Designing a nanobody against LarE

The target is the ATP-dependent sacrificial sulfur transferase LarE from Geobacteraceae.

Target sequence: MLCSPAYQHLQLLLQERAPLAVAFSGGVDSTLLLKVASDTLGSNCCAVTVDAPYHFRQELADAARFAKQLGVRHLIIPFDPHAVPGLLHNPPNRCYLCKKALLSLCLTTLASCSRSLAPGPWTLADGSTLDDQTAHRPGRKALQELEVRSLLAEAGFTKAAIRTLSKELGLATWDKPAQSCLLTRFPHEYPVTPLELERVERSEAALKQLGFTLVRVRSLGNLARIETDNGERARALLPAIEAACRTAGFEQIELDPVGYRCGSMDQN

Starting nanobody, numbered sequentially along the chain: QVQLVESGGGLVQAGGSLRLSCAASGFTVSKRKMAWYRQAPGKEREWVAAIYRGGSEKKYADSVKGRFTISRDNAKNTVYLQMNSLKPEDTAVYYCYVPLYRNYWGQGTQVTVSA

Predicted starting complex, target first:
Amino acid sequence: MLCSPAYQHLQLLLQERAPLAVAFSGGVDSTLLLKVASDTLGSNCCAVTVDAPYHFRQELADAARFAKQLGVRHLIIPFDPHAVPGLLHNPPNRCYLCKKALLSLCLTTLASCSRSLAPGPWTLADGSTLDDQTAHRPGRKALQELEVRSLLAEAGFTKAAIRTLSKELGLATWDKPAQSCLLTRFPHEYPVTPLELERVERSEAALKQLGFTLVRVRSLGNLARIETDNGERARALLPAIEAACRTAGFEQIELDPVGYRCGSMDQN
Amino acid sequence: QVQLVESGGGLVQAGGSLRLSCAASGFTVSKRKMAWYRQAPGKEREWVAAIYRGGSEKKYADSVKGRFTISRDNAKNTVYLQMNSLKPEDTAVYYCYVPLYRNYWGQGTQVTVSA
Repeated sequence: MLCSPAYQHLQLLLQERAPLAVAFSGGVDSTLLLKVASDTLGSNCCAVTVDAPYHFRQELADAARFAKQLGVRHLIIPFDPHAVPGLLHNPPNRCYLCKKALLSLCLTTLASCSRSLAPGPWTLADGSTLDDQTAHRPGRKALQELEVRSLLAEAGFTKAAIRTLSKELGLATWDKPAQSCLLTRFPHEYPVTPLELERVERSEAALKQLGFTLVRVRSLGNLARIETDNGERARALLPAIEAACRTAGFEQIELDPVGYRCGSMDQN
Repeated sequence: QVQLVESGGGLVQAGGSLRLSCAASGFTVSKRKMAWYRQAPGKEREWVAAIYRGGSEKKYADSVKGRFTISRDNAKNTVYLQMNSLKPEDTAVYYCYVPLYRNYWGQGTQVTVSA
């Protein structure tokens, strides 16, 4: 319902903070924010996406497609993670280090590109929800330090409200599952290489082609541990799963008996 | 219908002061970011100052910090730019600006600071 108090509040917040850049991942939250920002602000909004090697290639392609469909200016900024010492060793605070580096790059880019955009100064907003602010989120400190606005949360949007409104607005993302970055597939303190990132990405892509909607390939050296919300189907398709992961470069494959768990690689 | 009308420009000697006004209609200034820009002859339009919802958050370009003050009067739906210690390089047309669905600009008011 476009007449809800939360929707009207979001529009007022957007107008107050124009011109507005959305840190845009192509996920359900940031796509809704971008859609409402575009409808409310016209040319006084843009999308900003940082392209890191540990982001999924399909997610970046989806983000570009969604921004084009919405008719919103889209800045894609390459990021070299070696510019942040230790990030690729997957430290326990990687979410903070990553978020701070990526958002800082967005802010710097907006400042340097103002001639081709609406007159500044620009506000940067992310897609954090009210639910995210009530949960423990390691990257939230970076948002606070950089004064990035979480306008969906400020307007009181829950994840459920976001999906409902996204469906009403005809956004293809309304039922899209959350996708975390490739670094979450590795243990903390493990020095991640580009080849290992590609191996995980290829494996997950192949498993999605087998019909798995929520699947994670956890990389433990030469072992691929498969987490999915459909354990019975995974057992039935185990030979195909093993073949796909071996083709991607793993030597051993196992199904996690518990199934998909958010943060399963977060070990003290 | 959104409209911005600037006034208060004129000729002033270096070191002098002027107060610019931007009368707004078609929206409420206290609920929006409002800004002043200026454009000197042969140069690109540049940002000068901004005031945000609530009025306590204000920002200034480095070139005018400590000399210019942005403010507003909600009852008159008007934004002001108090310009003190004016310099010849402050000579420009000054524009009021609000970024709504479209960019809205006033007609501009000329400020000329003589040496």

All structures and effects on binding described here come from computation, not from experiment.

1. What happens when the binder receives Leu100Gly+Asn103Asp in CDR3? Prediction: the pair is beneficial, and becomes the baseline. Glycine keeps leucine's backbone hydrogen bond to the target's loop residue Asn44, which needs no side chain, and aspartate bonds to Asn44 as asparagine did. Binder Lys33 now packs against target Glu16, while hydrogen bonds to target Gln15 and Pro121 disappear, as does binder Tyr97's contact with target Pro119. These exchanges do not clearly explain the gain.

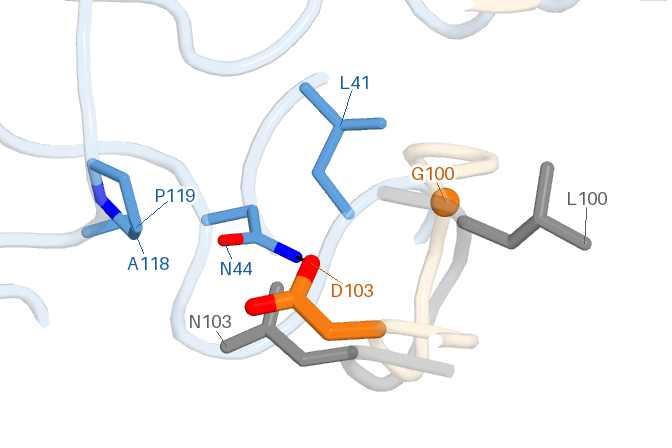
Leu100Gly+Asn103Asp near target Leu41, Asn44 and Pro119, with old side chains in gray, new ones in orange and target residues in blue. In every panel, a dashed line is a polar contact in that particular model; the text goes by what most predictions agree on, which may be fewer bonds.

2. How does the binder respond to Tyr52His+Tyr101Phe? Prediction: the effect is strongly deleterious, and no reliable complex emerges. In the baseline, Tyr52 in CDR2 lies against the target's helical Glu16 and Arg17, while Tyr101 in CDR3 covers target Asp39 through Gly42. Histidine offers a smaller, more polar ring, and phenylalanine lacks the hydroxyl. Either change could be responsible.

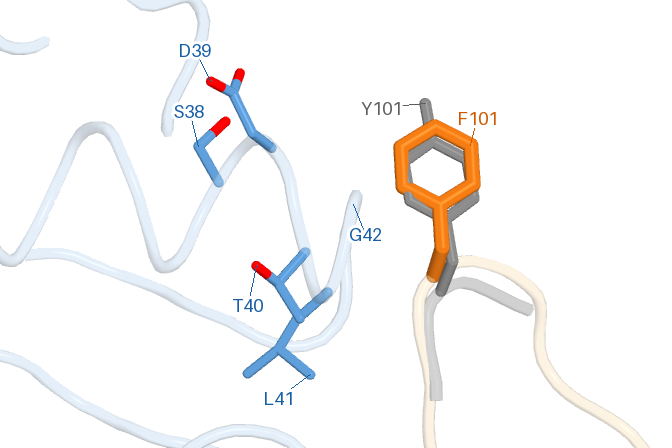
Tyr101Phe beside target Ser38 through Gly42.

3. What does Ser56Asp do in the binder's CDR2? Prediction: it is neutral, and the baseline keeps serine. Neither side chain touches the target consistently, so the added negative charge presumably has no partner to attract or repel.

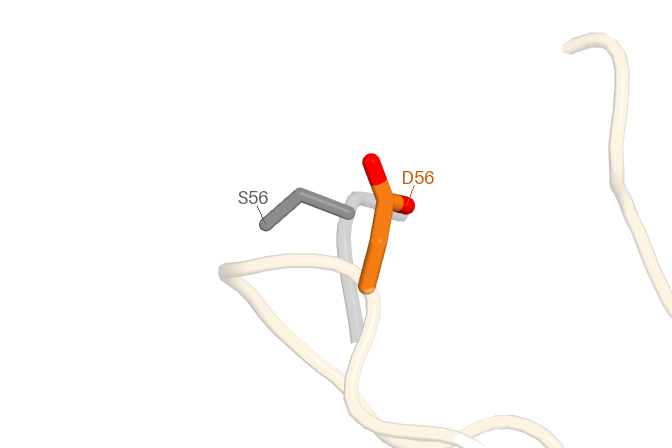
Ser56Asp, with no target residue near enough to be drawn.

4. What about Pro99Tyr+Asp103Asn in the binder's CDR3? Prediction: this mutant is strongly deleterious, leaving the binder's placement uncertain. Pro99 rests on target Ala18 in the baseline, and Asp103 hydrogen-bonds to target Asn44. Asparagine makes that same bond in the starting design, so suspicion falls on tyrosine, whose large ring may not fit proline's space. The pair cannot prove it.

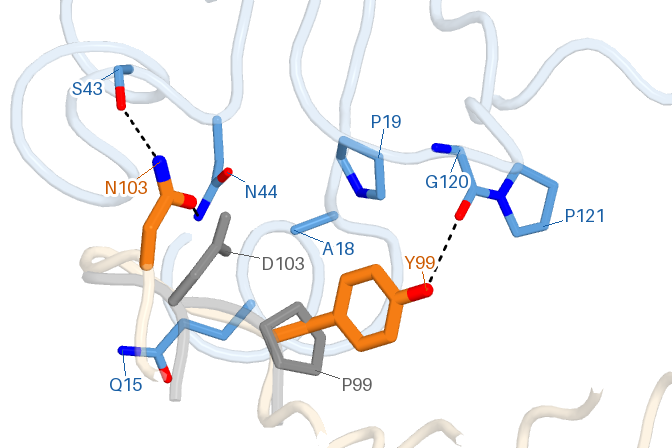
Pro99Tyr+Asp103Asn among target Gln15, Ala18, Pro19 and Asn44.

5. What follows from Lys59Val, in the binder's CDR2? Prediction: the substitution is strongly deleterious, with no dependable binding mode. Lys59 only grazes target Glu147, too little to explain so large an effect. Losing a positive charge near that acid may matter, or the branched valine may disturb the binder itself.

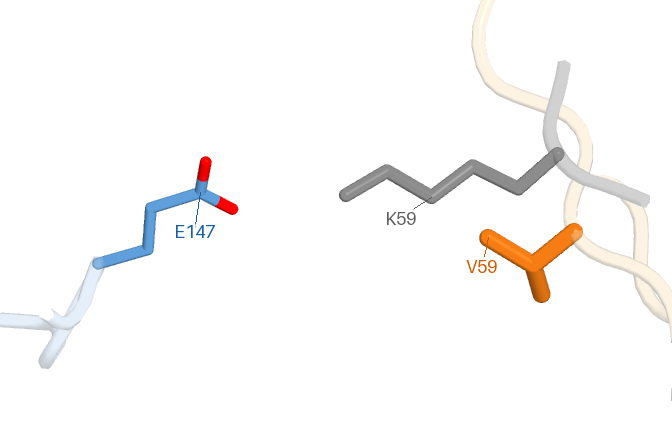
Lys59Val near target Glu147.

6. Where does Gly100Trp+Asp103Thr take the binder? Prediction: the combination is beneficial, and replaces the baseline. Both CDR3 positions keep their hydrogen bonds to target Asn44, tryptophan through its backbone. Elsewhere, binder Lys33 leaves target Glu16 to pack on and bond with target Pro121, and binder Trp47 meets target Gly120. Binder Tyr37 loses its bond to Gly120, and binder Tyr52 its contact with Glu16. Tryptophan gains no packing of its own, and neither substitution can be credited alone.

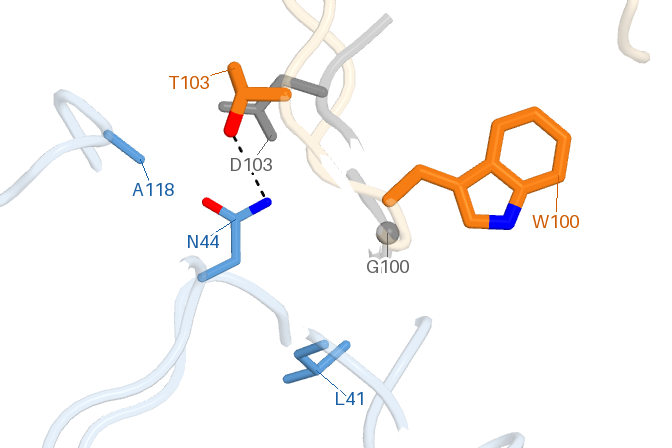
Gly100Trp+Asp103Thr near target Leu41, Asn44 and Ala118.

7. How does Pro99Ile+Thr103Ser fare in the binder's CDR3? Prediction: it is strongly deleterious, and yields no trustworthy arrangement of the two proteins. The baseline has Pro99 against target Ala18 and Pro19, and Thr103 bonded to target Asn44. Serine retains a hydroxyl and isoleucine is nonpolar, so the chemistry alone looks reasonable. Perhaps replacing the rigid proline next to bulky Trp100 reshapes the loop.

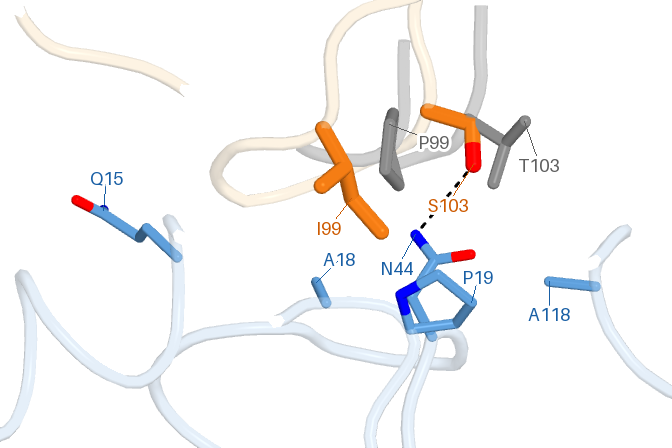
Pro99Ile+Thr103Ser near target Ala18, Pro19 and Asn44.

8. What is the effect of Tyr101Arg alone in the binder's CDR3? Prediction: the change is deleterious. Tyrosine only brushes target Thr40, Leu41 and Gly42 in this baseline, whereas arginine packs on Leu41 and hydrogen-bonds to the backbone of target Ser38 and Asp39. Meanwhile binder Lys33 shifts from target Pro121 to Glu16, and binder Tyr37 replaces Trp47 at target Gly120. New hydrogen bonds need not mean improvement: they may not repay the cost of immobilizing a flexible, charged side chain.

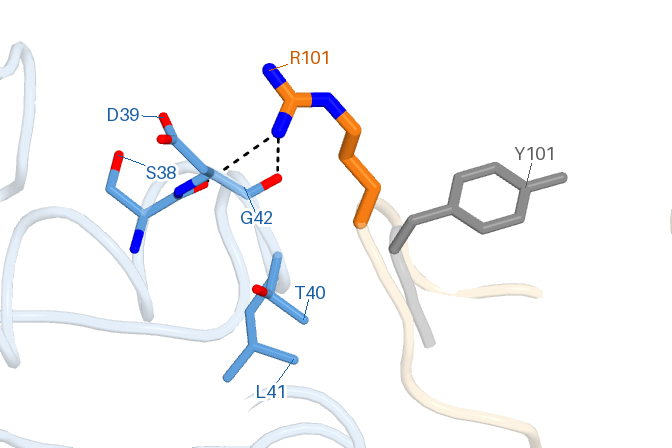
Tyr101Arg beside target Ser38, Asp39 and Leu41.

9. What does the binder make of Pro99Ile+Trp100Gly? Prediction: a beneficial effect, giving a new baseline. Isoleucine keeps proline's contacts with target Ala18 and Pro19 and also reaches Asn44, while glycine preserves the backbone bond to Asn44. Binder Lys33 and Tyr52 return to target Glu16, and binder Tyr37 bonds to target Gly120 again, at the expense of the Lys33 contacts with Pro121 and the Trp47 contact with Gly120. Comparison with mutant 7 suggests that isoleucine may need a small, flexible neighbor, though position 103 differs too.

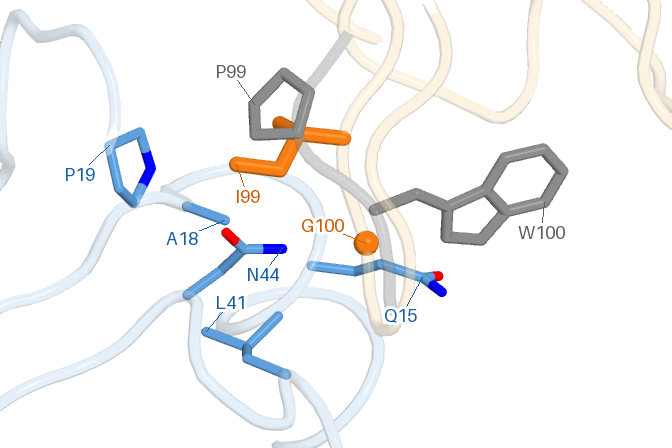
Pro99Ile+Trp100Gly near target Ala18, Pro19 and Asn44.

10. What comes of Gly100Leu+Tyr101Arg in the binder's CDR3? Prediction: the two together are strongly deleterious. The backbone bond from position 100 to target Asn44 is lost, and tyrosine's broad packing on target Asp39 through Gly42 gives way to glancing contacts. Binder Tyr52 also leaves target Glu16. Renewed packing of binder Tyr97 on target Pro119 and relief of a like-charge approach between binder Lys59 and target Arg17 do not compensate. Leucine makes the Asn44 bond in the starting design, so the problem probably depends on its neighbors.

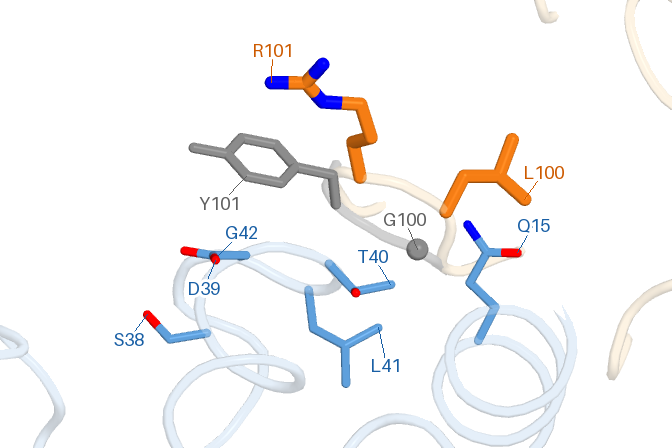
Gly100Leu+Tyr101Arg beside target Asp39 through Gly42.

11. What changes with Thr103Ser by itself in the binder's CDR3? Prediction: this substitution is beneficial, and is carried forward. Serine hydrogen-bonds to target Asn44 just as threonine does, so the contacts leave the gain unexplained. Dropping the methyl group may let the hydroxyl settle more comfortably. Serine belongs to mutant 7 as well, which shows how a paired change in another background can hide a useful substitution.

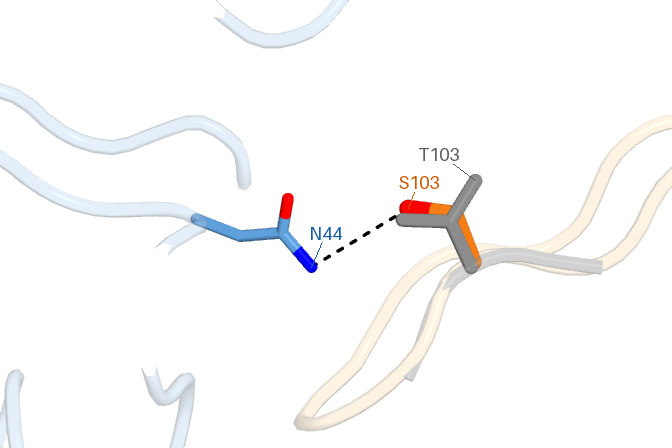
Thr103Ser next to target Asn44.

12. How does Ile99Val affect the binder's CDR3? Prediction: it proves deleterious, so isoleucine stays. Valine still touches target Ala18 and Asn44 but no longer reaches Pro19. Both side chains are branched and nonpolar, which suggests that isoleucine's extra carbon helps fill the space between these target loops.

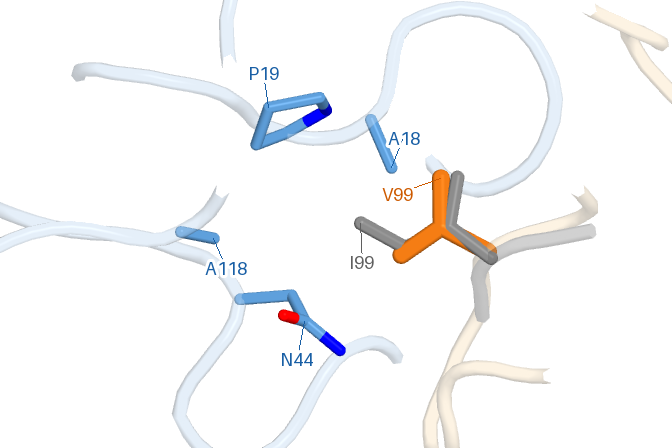
Ile99Val near target Ala18, Pro19 and Asn44.

13. And what of Ile99Pro+Tyr101Arg in the binder? Prediction: the outcome is strongly deleterious. Proline keeps target Ala18 but gives up Pro19 and Asn44. Arginine bonds to the backbone of target Asp39, but loses tyrosine's packing on Asp39 through Gly42 and the backbone hydrogen bond that position 101 makes to Asn44 in this baseline. Both substitutions shed packing, so both plausibly contribute.

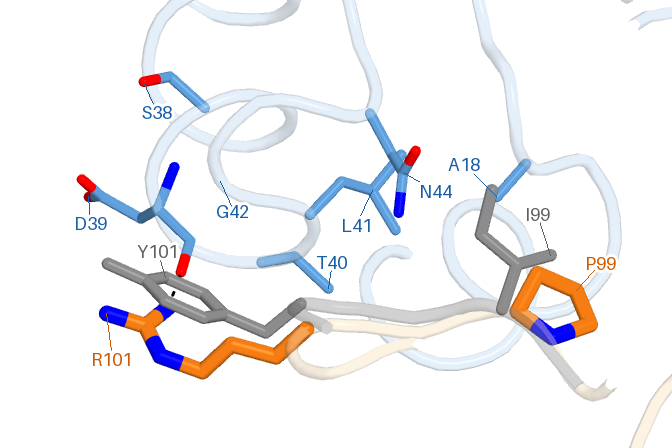
Ile99Pro+Tyr101Arg near target Ala18, Asp39, Leu41 and Asn44.

14. What do we expect from the binder substitutions Glu57Asp+Arg102Glu? Prediction: this pair is deleterious. In CDR2, aspartate keeps the salt bridge to target Arg17 and avoids glutamate's closeness to the like-charged target Glu16. In CDR3, position 102 only skims target Asn44 with either residue. The contacts offer no explanation, although reversing a charge may be costly near a target surface that includes Glu16 and Asp39.

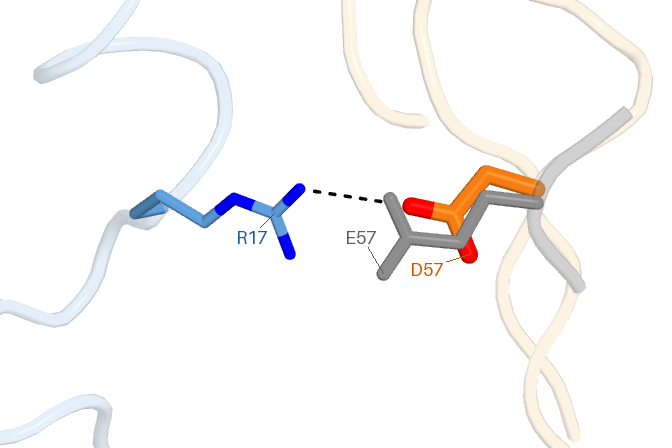
Glu57Asp beside target Arg17.

15. How does the binder take Gly54Ser+Tyr97Gly? Prediction: the mutant is beneficial, and becomes the baseline. Position 54 in CDR2 has no consistent target contact before or after, and glycine at 97 gives up tyrosine's faint touch on target Pro119. Yet binder Ile99 now reaches Pro119, Trp47 packs on target Gly120, and binder Ala50 meets target Pro121. Removing the ring may let this target loop nestle closer, though a contribution from serine cannot be excluded.

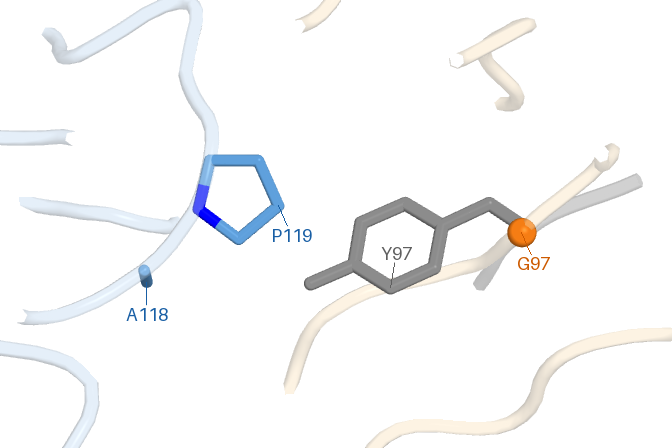
Tyr97Gly near target Ala118 and Pro119.

Mutant 15 is the best design overall, predicted to be far better than the start and to form a confidently modelled interface. It carries Gly54Ser+Tyr97Gly+Pro99Ile+Leu100Gly+Asn103Ser.

Final sequence: QVQLVESGGGLVQAGGSLRLSCAASGFTVSKRKMAWYRQAPGKEREWVAAIYRSGSEKKYADSVKGRFTISRDNAKNTVYLQMNSLKPEDTAVYYCGVIGYRSYWGQGTQVTVSA

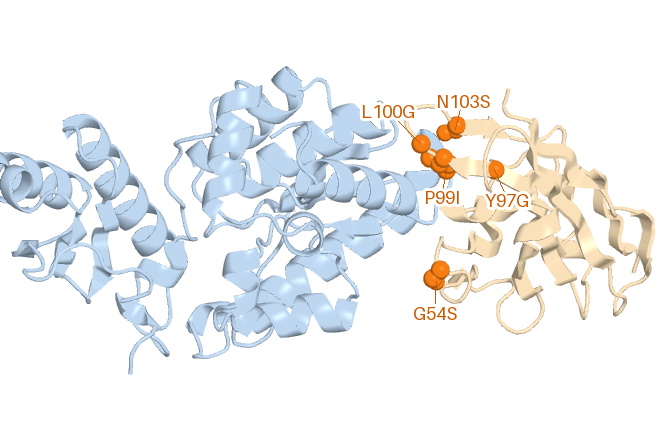
The final complex, with the target in pale blue, the binder in pale orange and side chains that differ from the start as orange spheres.

What, then, does this target want from a binder? In CDR3, the predictions favor isoleucine at 99, long enough to touch target Ala18, Pro19, Asn44 and Pro119. Beside it they favor Gly100, whose backbone bonds to target Asn44, and a small hydroxyl side chain at 103 that engages the same residue. Tyr101 supplies a broad ring against target Thr40, Leu41 and Gly42.

The rest of the modelled interface has two parts. At target Glu16 and Arg17, binder Arg53 and Glu57 provide complementary charges while Tyr52 and Lys33 pack alongside, Lys33 also bonding to the backbone of target Ala18. At the target's Pro119 to Pro121 loop, binder framework residues Tyr37, Trp47 and Trp105 provide aromatic surfaces, helped by Ala50 and perhaps by the room left at 97.

The predictions argue against arginine at binder position 101, shortening Ile99 to valine, and valine in place of Lys59. Tyr99, His52, Phe101, Asp57 and Glu102 appear only in unfavorable pairs, so they call for caution rather than individual blame. Above all, the predictions favor choosing neighboring CDR3 residues together, since the same substitution can fare very differently in different company.